# Side-chain changes in a minibinder against excinuclease ABC subunit C

The target was excinuclease ABC subunit C from Cyanophyceae.

Target sequence: MSESIEREAEVILHTLASTSFQDCIALSKEFRELPMTAGIYAVKHRTLGILYIGKTRTLRDRFRGGHKALLWAFIEELKATDIRIAFYPLDFVQWRQLSLELERLIIQAVNPPYNVKIPARD

Starting binder sequence: DKYFDQLDYLKKNVEKYTADELIKKGAKIIKAAKKDYEQKHDPKFEKNEEKMFRKLWSLFLEDLGILEKNEEYEKKKKENQ

The two are predicted to dock like this:
């Protein structure tokens, strides 16, 4: 794997990590604020930071179908108002060719607590 | 299963609870259920686990609904002042 994919992963990670909590997407019952596009996302907590890293073809559908990272947050009694989603969209080429390796590199770099408990999907 | 009944009760009675109360009661039920299922080696553990996930997810959606109603109420209250 080339150094260029590692640099791309670093850019994505930086974007996800540096997106302020206020600029992340809030949760709603129908997840209506989440886009129907492909990319890499982070489940972020207001003070604990990144809880989970994933990839998906359609962000809204991923959460509407039930997401175990949110269930673990619920079990740990974290408030839904303290959890938001950061999202980095990927175009068709990035998705098909790179998304799996990008996700792997970012998870390895961040080691989010819920990724150990919840295997990657999609 | 008594844990499914407890979760069903919370969902049918969400109007009786604040969002914080719903989270705490739901989390307590799930923690107790996971402990019992792990100790018993019940052949139904896998089915129970998936069904428990779906009930907890449904409860989480109700929690989000409570928060949205509270936000809407406070917004309308300010608009009427």
């Amino acid at each position: 794997m080339s150094e260029s994919i590692e640099r791309e992963a670093e850019v994505i990670l930086h974007t996800l990590a540096s997106t302020s909590f206020q600029d992340c997407i809030a949760l709603s019952k129908e997840f209506r604020e989440l886009p129907m596009t492909a990319g890499i996302y982070a489940v972020k907590h207001r003070t604990l930071g990144i809880l989970y890293i994933g990839k998906t073809r359609t962000l809204r559908d991923r959460f509407r179908g039930g997401h175990k990272a949110l269930l673990w947050a619920f079990i740990e009694e974290l408030k839904a108002t303290d959890i938001r989603i950061a999202f980095y969209p990927l175009d068709f080429v990035q998705w098909r060719q790179l998304s799996l390796e990008l996700e792997r590199l970012i998870i390895q770099a961040v080691n989010p607590p819920y990724n150990v408990k919840i295997p990657a999907r999609d | 299963d008594k844990y499914f009944d407890q979760l069903d009760y919370l969902k049918k009675n969400v109007e009786k609870y604040t969002a914080d109360e719903l989270i705490k009661k739901g989390a307590k039920i799930i923690k107790a259920a996971k402990k019992d299922y792990e100790q018993k080696h019940d052949p139904k553990f896998e089915k129970n686990e998936e069904k428990m996930f779906r009930k907890l997810w449904s409860l989480f959606l109700e929690d989000l609904g409570i928060l949205e109603k509270n936000e809407e109420y406070e917004k309308k209250k300010k608009e009427n002042q």

All structures and binding outcomes here were computed, and none was tested by experiment.

## The binder's second helix and target residues Trp72 to Glu77

Step 1 changed the binder's Ala27 to Arg and Glu49 to Tyr. The predicted effect on affinity was strongly detrimental, so the starting design remained the incumbent, the best design so far. Ala27 had rested against the target's Ile75 and Glu77, while Glu49, in the third helix, had no lasting target contact. The variant could not be placed reliably on the target, and neither change could be blamed alone.

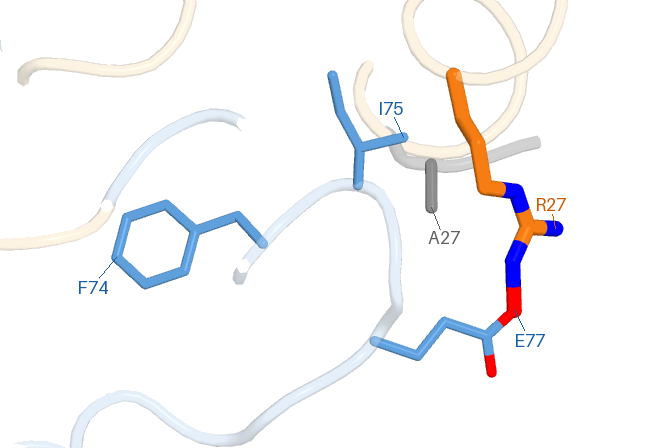
Ala27 to Arg, with the old side chain in gray, the new one in orange and the target's Phe74, Ile75 and Glu77 in blue. Each close-up shows one of several predicted models, with close polar atoms joined by dashes; the description keeps to bonds found in a majority of the models.

Step 2 changed Leu22 to Phe. Relative to the incumbent, this made the modelled interaction much weaker. Leu22 had only grazed the target's Phe74, and the variant had no dependable bound arrangement, so contacts did not explain the loss.

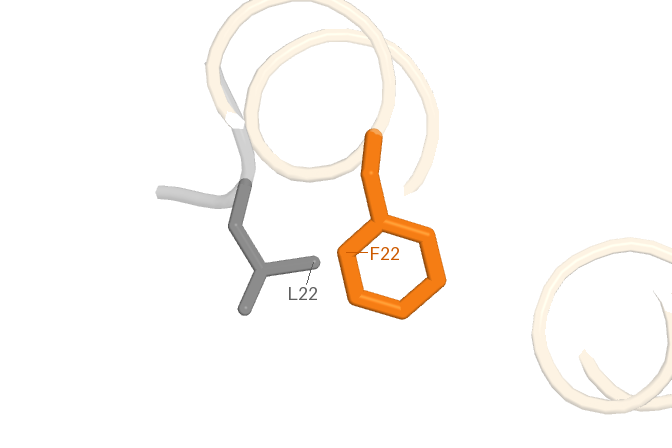
Leu22 to Phe, with the variant laid onto the earlier design's pose.

Step 3, Leu22 to Val, was predicted to be very detrimental to binding. Again no trustworthy complex emerged. Since both a larger and a smaller side chain failed, leucine may have supported the binder's own helix packing.

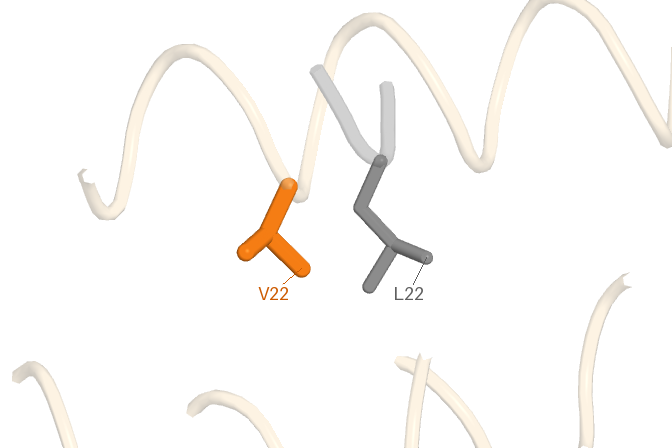
Close-up of the binder's Leu22 to Val change.

Step 4 changed Lys34 to Met and Glu62 to Asp. The outcome was a far more stable predicted complex, and this design became the incumbent. Lys34 had lacked a steady partner, whereas Met34 laid its flexible, nonpolar side chain against the target's Trp72. In the third helix, the shorter Asp62 only brushed the target's Lys29, with which Glu62 had formed a salt bridge. The new hydrophobic contact was a plausible source of the gain, but neither change was tested alone.

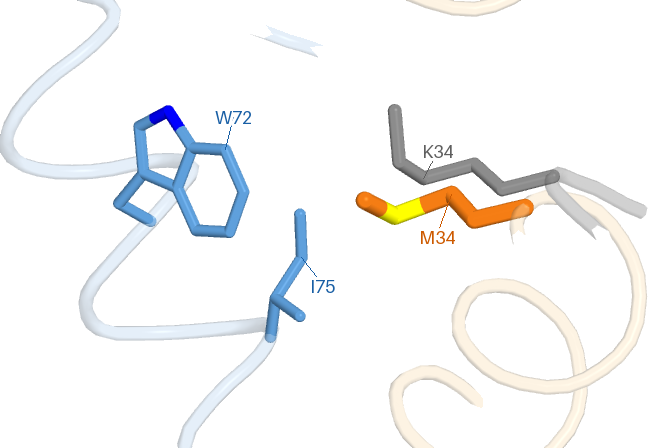
Lys34 to Met, beside the target's Trp72 and Ile75.

Step 5 changed Ile30 to Phe. The expected effect on affinity was beneficial, and Phe30 joined Met34 and Asp62 in the incumbent. Both old and new side chains lay against the target's Ile75, which the broader ring perhaps covered better. The gain came even though Met34 lost contact with the target's Trp72, and Leu56 with the target's Leu71.

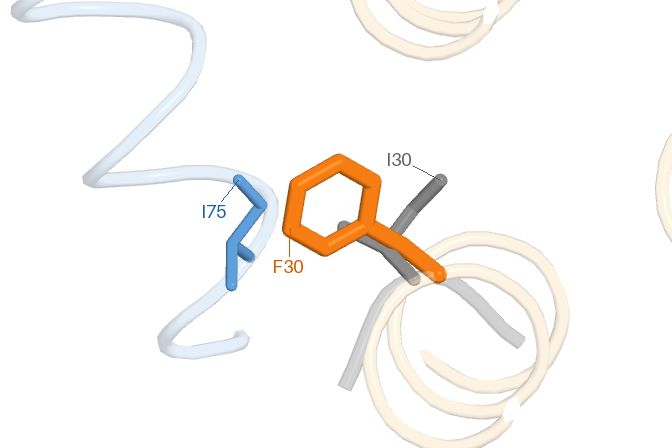
Ile30 to Phe, beside the target's Ile75.

## Around the target's Ile75 and Glu77

Step 6 changed Ala27 to Arg alone. Compared with the incumbent, the predicted interaction was much weaker. Arginine kept alanine's contacts with the target's Ile75 and Glu77 and added a hydrogen bond to the backbone of its Phe74. However, the binder's Asp20 lost its salt bridge to the target's Lys79, and Ile23 parted from the target's Glu77. The long side chain probably wedged this stretch of helix away, at a cost that new contacts along the third helix did not repay.

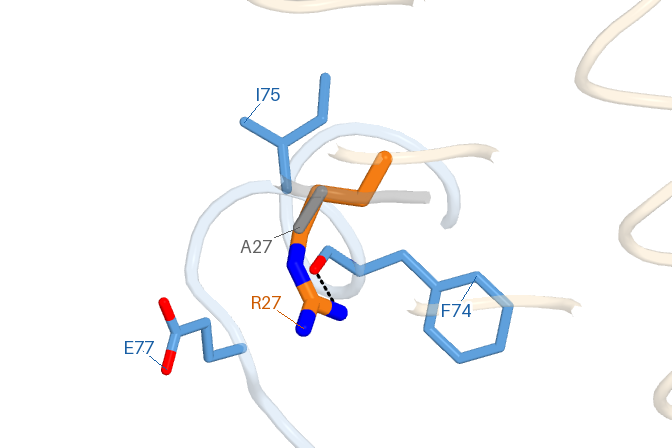
Ala27 to Arg, with the target's Phe74, Ile75 and Glu77.

Step 7 combined Ala27 to Arg with His41 to Arg. Applied to this binder, the pair was predicted to harm binding greatly. Position 41, in a loop, had no steady target contact with either side chain. Asp62 gained a salt bridge to the target's Lys29, but the losses at Asp20 and Ile23 recurred, and Trp57 left the target's Leu71.

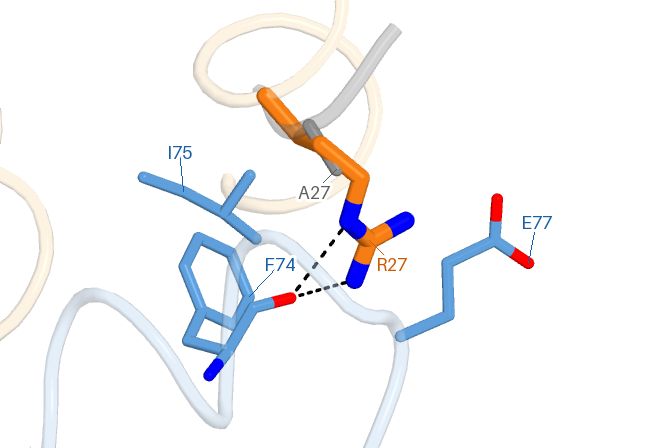
Ala27 to Arg, near the target's Phe74, Ile75 and Glu77.

Step 8 repeated Ala27 to Arg and Glu49 to Tyr, now on the current incumbent. These changes greatly destabilized the modelled complex. Tyr49 reached the target's Ala120, and Arg27 again bonded to the target's backbone, yet Asp20 and Ile23 suffered the same losses.

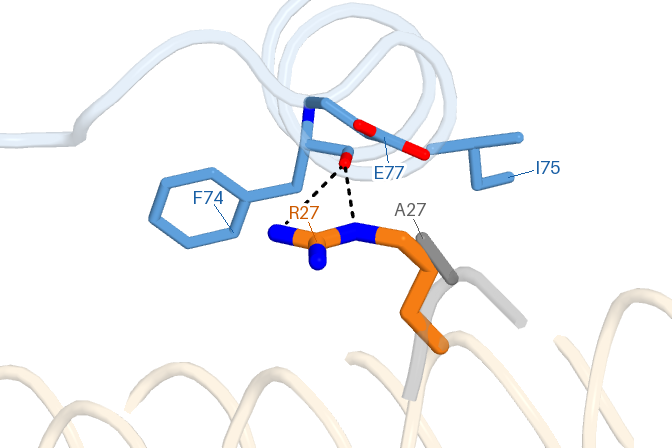
Ala27 to Arg, alongside the target's Phe74, Ile75 and Glu77.

Step 9 changed Ala27 to Met. The computed effect on affinity was strongly detrimental. Met27 touched the target's Phe74 and Ile75, but not its Glu77. The losses at Asp20 and Ile23 returned, and Lys31 also gave up its salt bridge to the target's Glu77. Because methionine is uncharged, bulk was the likelier problem it shared with arginine: alanine's single methyl group can fit where two surfaces approach closely.

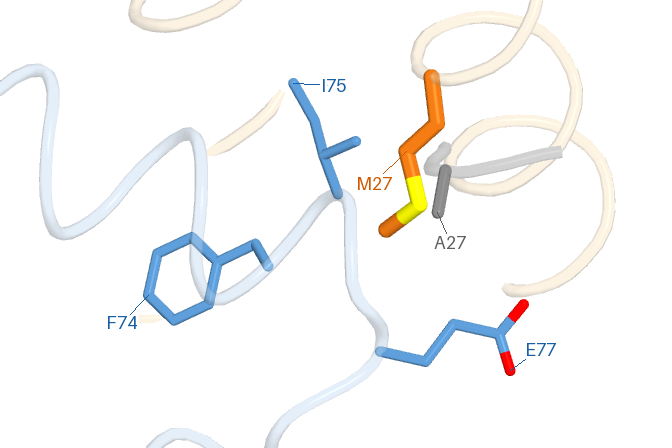
Ala27 to Met, with the target's Phe74, Ile75 and Glu77.

Step 10 changed Lys31 to Ser. Relative to the incumbent, the predicted interaction was weaker. Lysine had leaned on the target's Ile75, hydrogen-bonded to that residue's backbone and paired with the target's Glu77. Serine, short and uncharged, hardly reached Ile75, and the binder's Ile23 and Ala27 also lost touch with Glu77. The site seemed to reward both lysine's length and its charged tip.

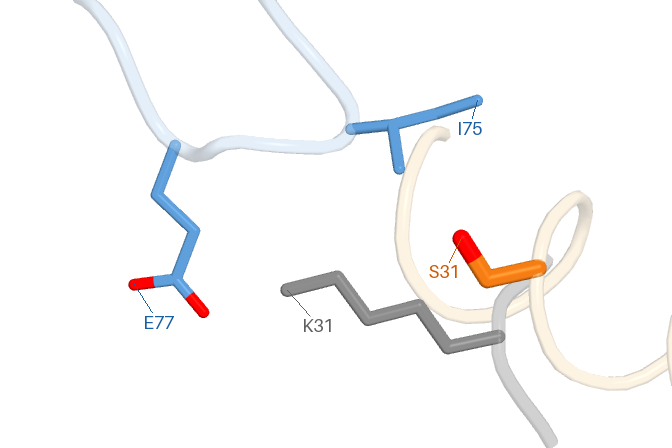
Lys31 to Ser, with the target's Ile75 and Glu77.

Step 11, Ala27 to Arg with Met52 to Gln, was predicted to be highly detrimental to binding. Met52, in the third helix, had made no consistent target contact. The variant's placement was too uncertain to interpret, although Arg27 alone had already been enough for a large loss.

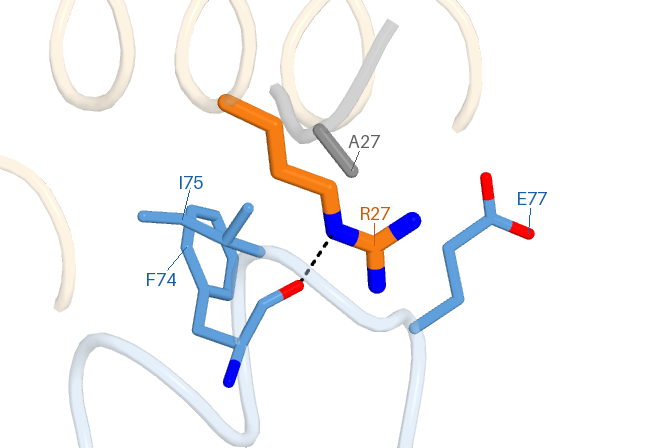
Ala27 to Arg, shown with the target's Phe74, Ile75 and Glu77.

## The target's loops at Lys29 and Lys79

Step 12 changed Ala27 to Arg and Gly65 to Glu. The outcome was a much less stable predicted complex. Gly65 had scarcely met the target's Lys29, whereas Glu65 lay against it and formed a salt bridge. With Arg27 present, though, the losses at Asp20 and Ile23 appeared again, and the value of Glu65 alone remained unknown.

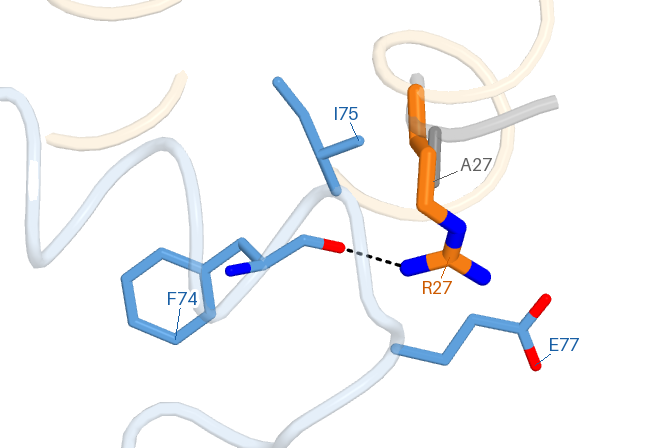
Ala27 to Arg, next to the target's Phe74, Ile75 and Glu77.

Step 13 changed Ile23 to Tyr and Phe30 to Leu. The expected effect on affinity was severely detrimental. Ile23 had fitted against the target's Phe74 and Glu77, and Phe30 against its Ile75, but the variant gave no reliable complex. Tyrosine might have crowded its site, or leucine might have covered Ile75 less well; the step could not separate these possibilities.

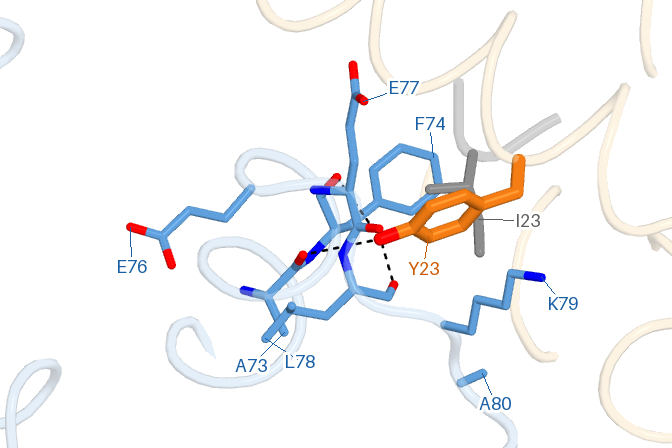
Ile23 to Tyr, among target residues including Phe74, Glu77 and Lys79.

Step 14 changed Asp20 to Gly. Against the incumbent, this weakened the modelled interaction. Removing the acidic side chain removed the salt bridge to the target's Lys79, and Ile23 and Ala27 both came away from the target's Glu77. Glycine's flexibility may also have loosened the helix. A new salt bridge between the binder's Glu46 and the target's Arg121 did not compensate.

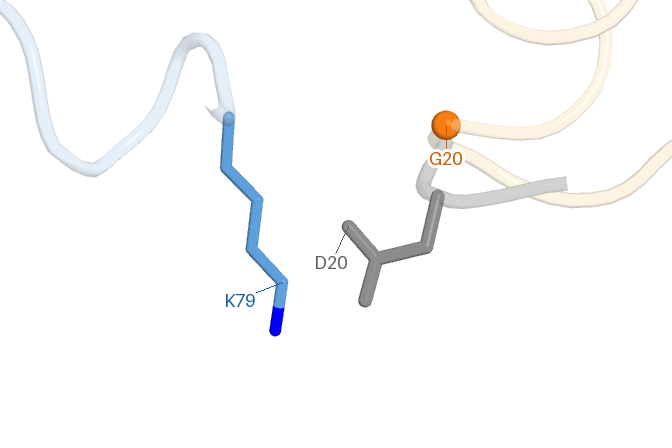
Asp20 to Gly, beside the target's Lys79.

## Across the binder's third and second helices

Step 15, Leu64 to Phe, was predicted to be very damaging to binding. Leu64 had nestled against the target's Ser28, Lys29 and Phe31, whereas Phe64 found no steady partner and the binder shifted. Leu67 gained contacts with the target's Leu27 and Phe31, but Phe60 moved off the target's Leu70 and Leu61 left its Lys29. The rigid ring apparently did not fit where leucine had.

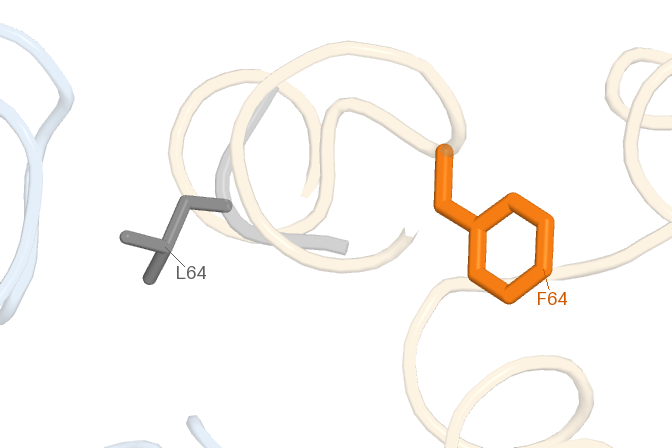
Leu64 to Phe, with the old binder laid onto the new pose.

Step 16 changed Ala27 to Arg and Arg54 to Lys. Together they greatly destabilized the computed complex. Position 54 had no lasting target contact in either the incumbent or the variant. Arg27 again bonded to the backbone of the target's Phe74 while the losses at Asp20 and Ile23 recurred, which made it the likelier cause.

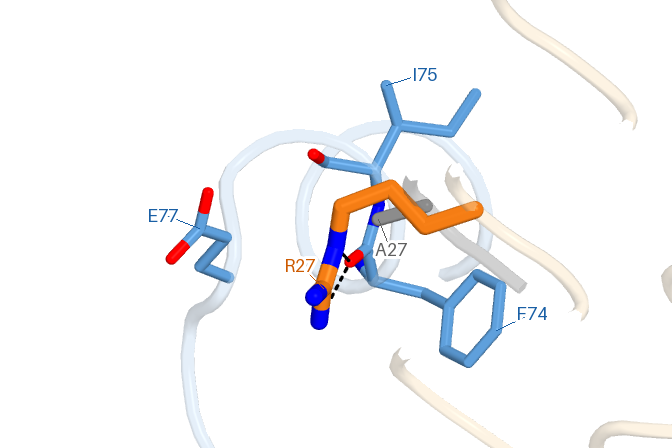
Ala27 to Arg, beside the target's Phe74, Ile75 and Glu77.

## The whole interface

The best design overall came from step 5 and carried Ile30 to Phe, Lys34 to Met and Glu62 to Asp. Its interface was modelled with confidence, and its predicted binding was far better than that of the starting design.

Final binder sequence: DKYFDQLDYLKKNVEKYTADELIKKGAKIFKAAMKDYEQKHDPKFEKNEEKMFRKLWSLFLDDLGILEKNEEYEKKKKENQ

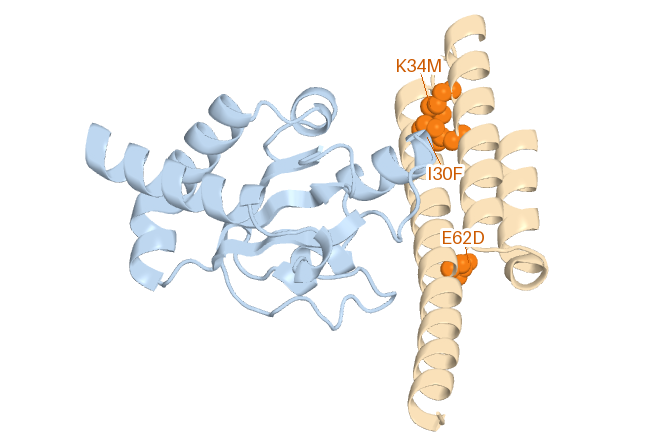
The final complex, with the target in pale blue, the binder in pale orange and the side chains that differ from the start as orange spheres.

The predictions favored a hydrophobic binder face over the target's Leu70, Leu71, Trp72, Phe74 and Ile75. The binder supplied it through Ile23, Phe30, Phe53, Leu56, Trp57 and Phe60, with an aromatic ring preferred to isoleucine at position 30; the last four were never varied. Its Leu61 and Leu64 extended that face to the target's loop around Phe31. Complementary charges were favored alongside: an acid at position 20 for the target's Lys79, and a long, basic side chain at position 31 for its Glu77. Met34 and Asp62 were favored as a pair, although neither held a steady target contact in the final model.

The predictions also favored keeping position 27 small and retaining leucine at positions 22 and 64. They argued against trimming Asp20 or Lys31, against combining Tyr23 with Leu30, and against bulk at position 27, where a new local contact came at the expense of neighbouring ones.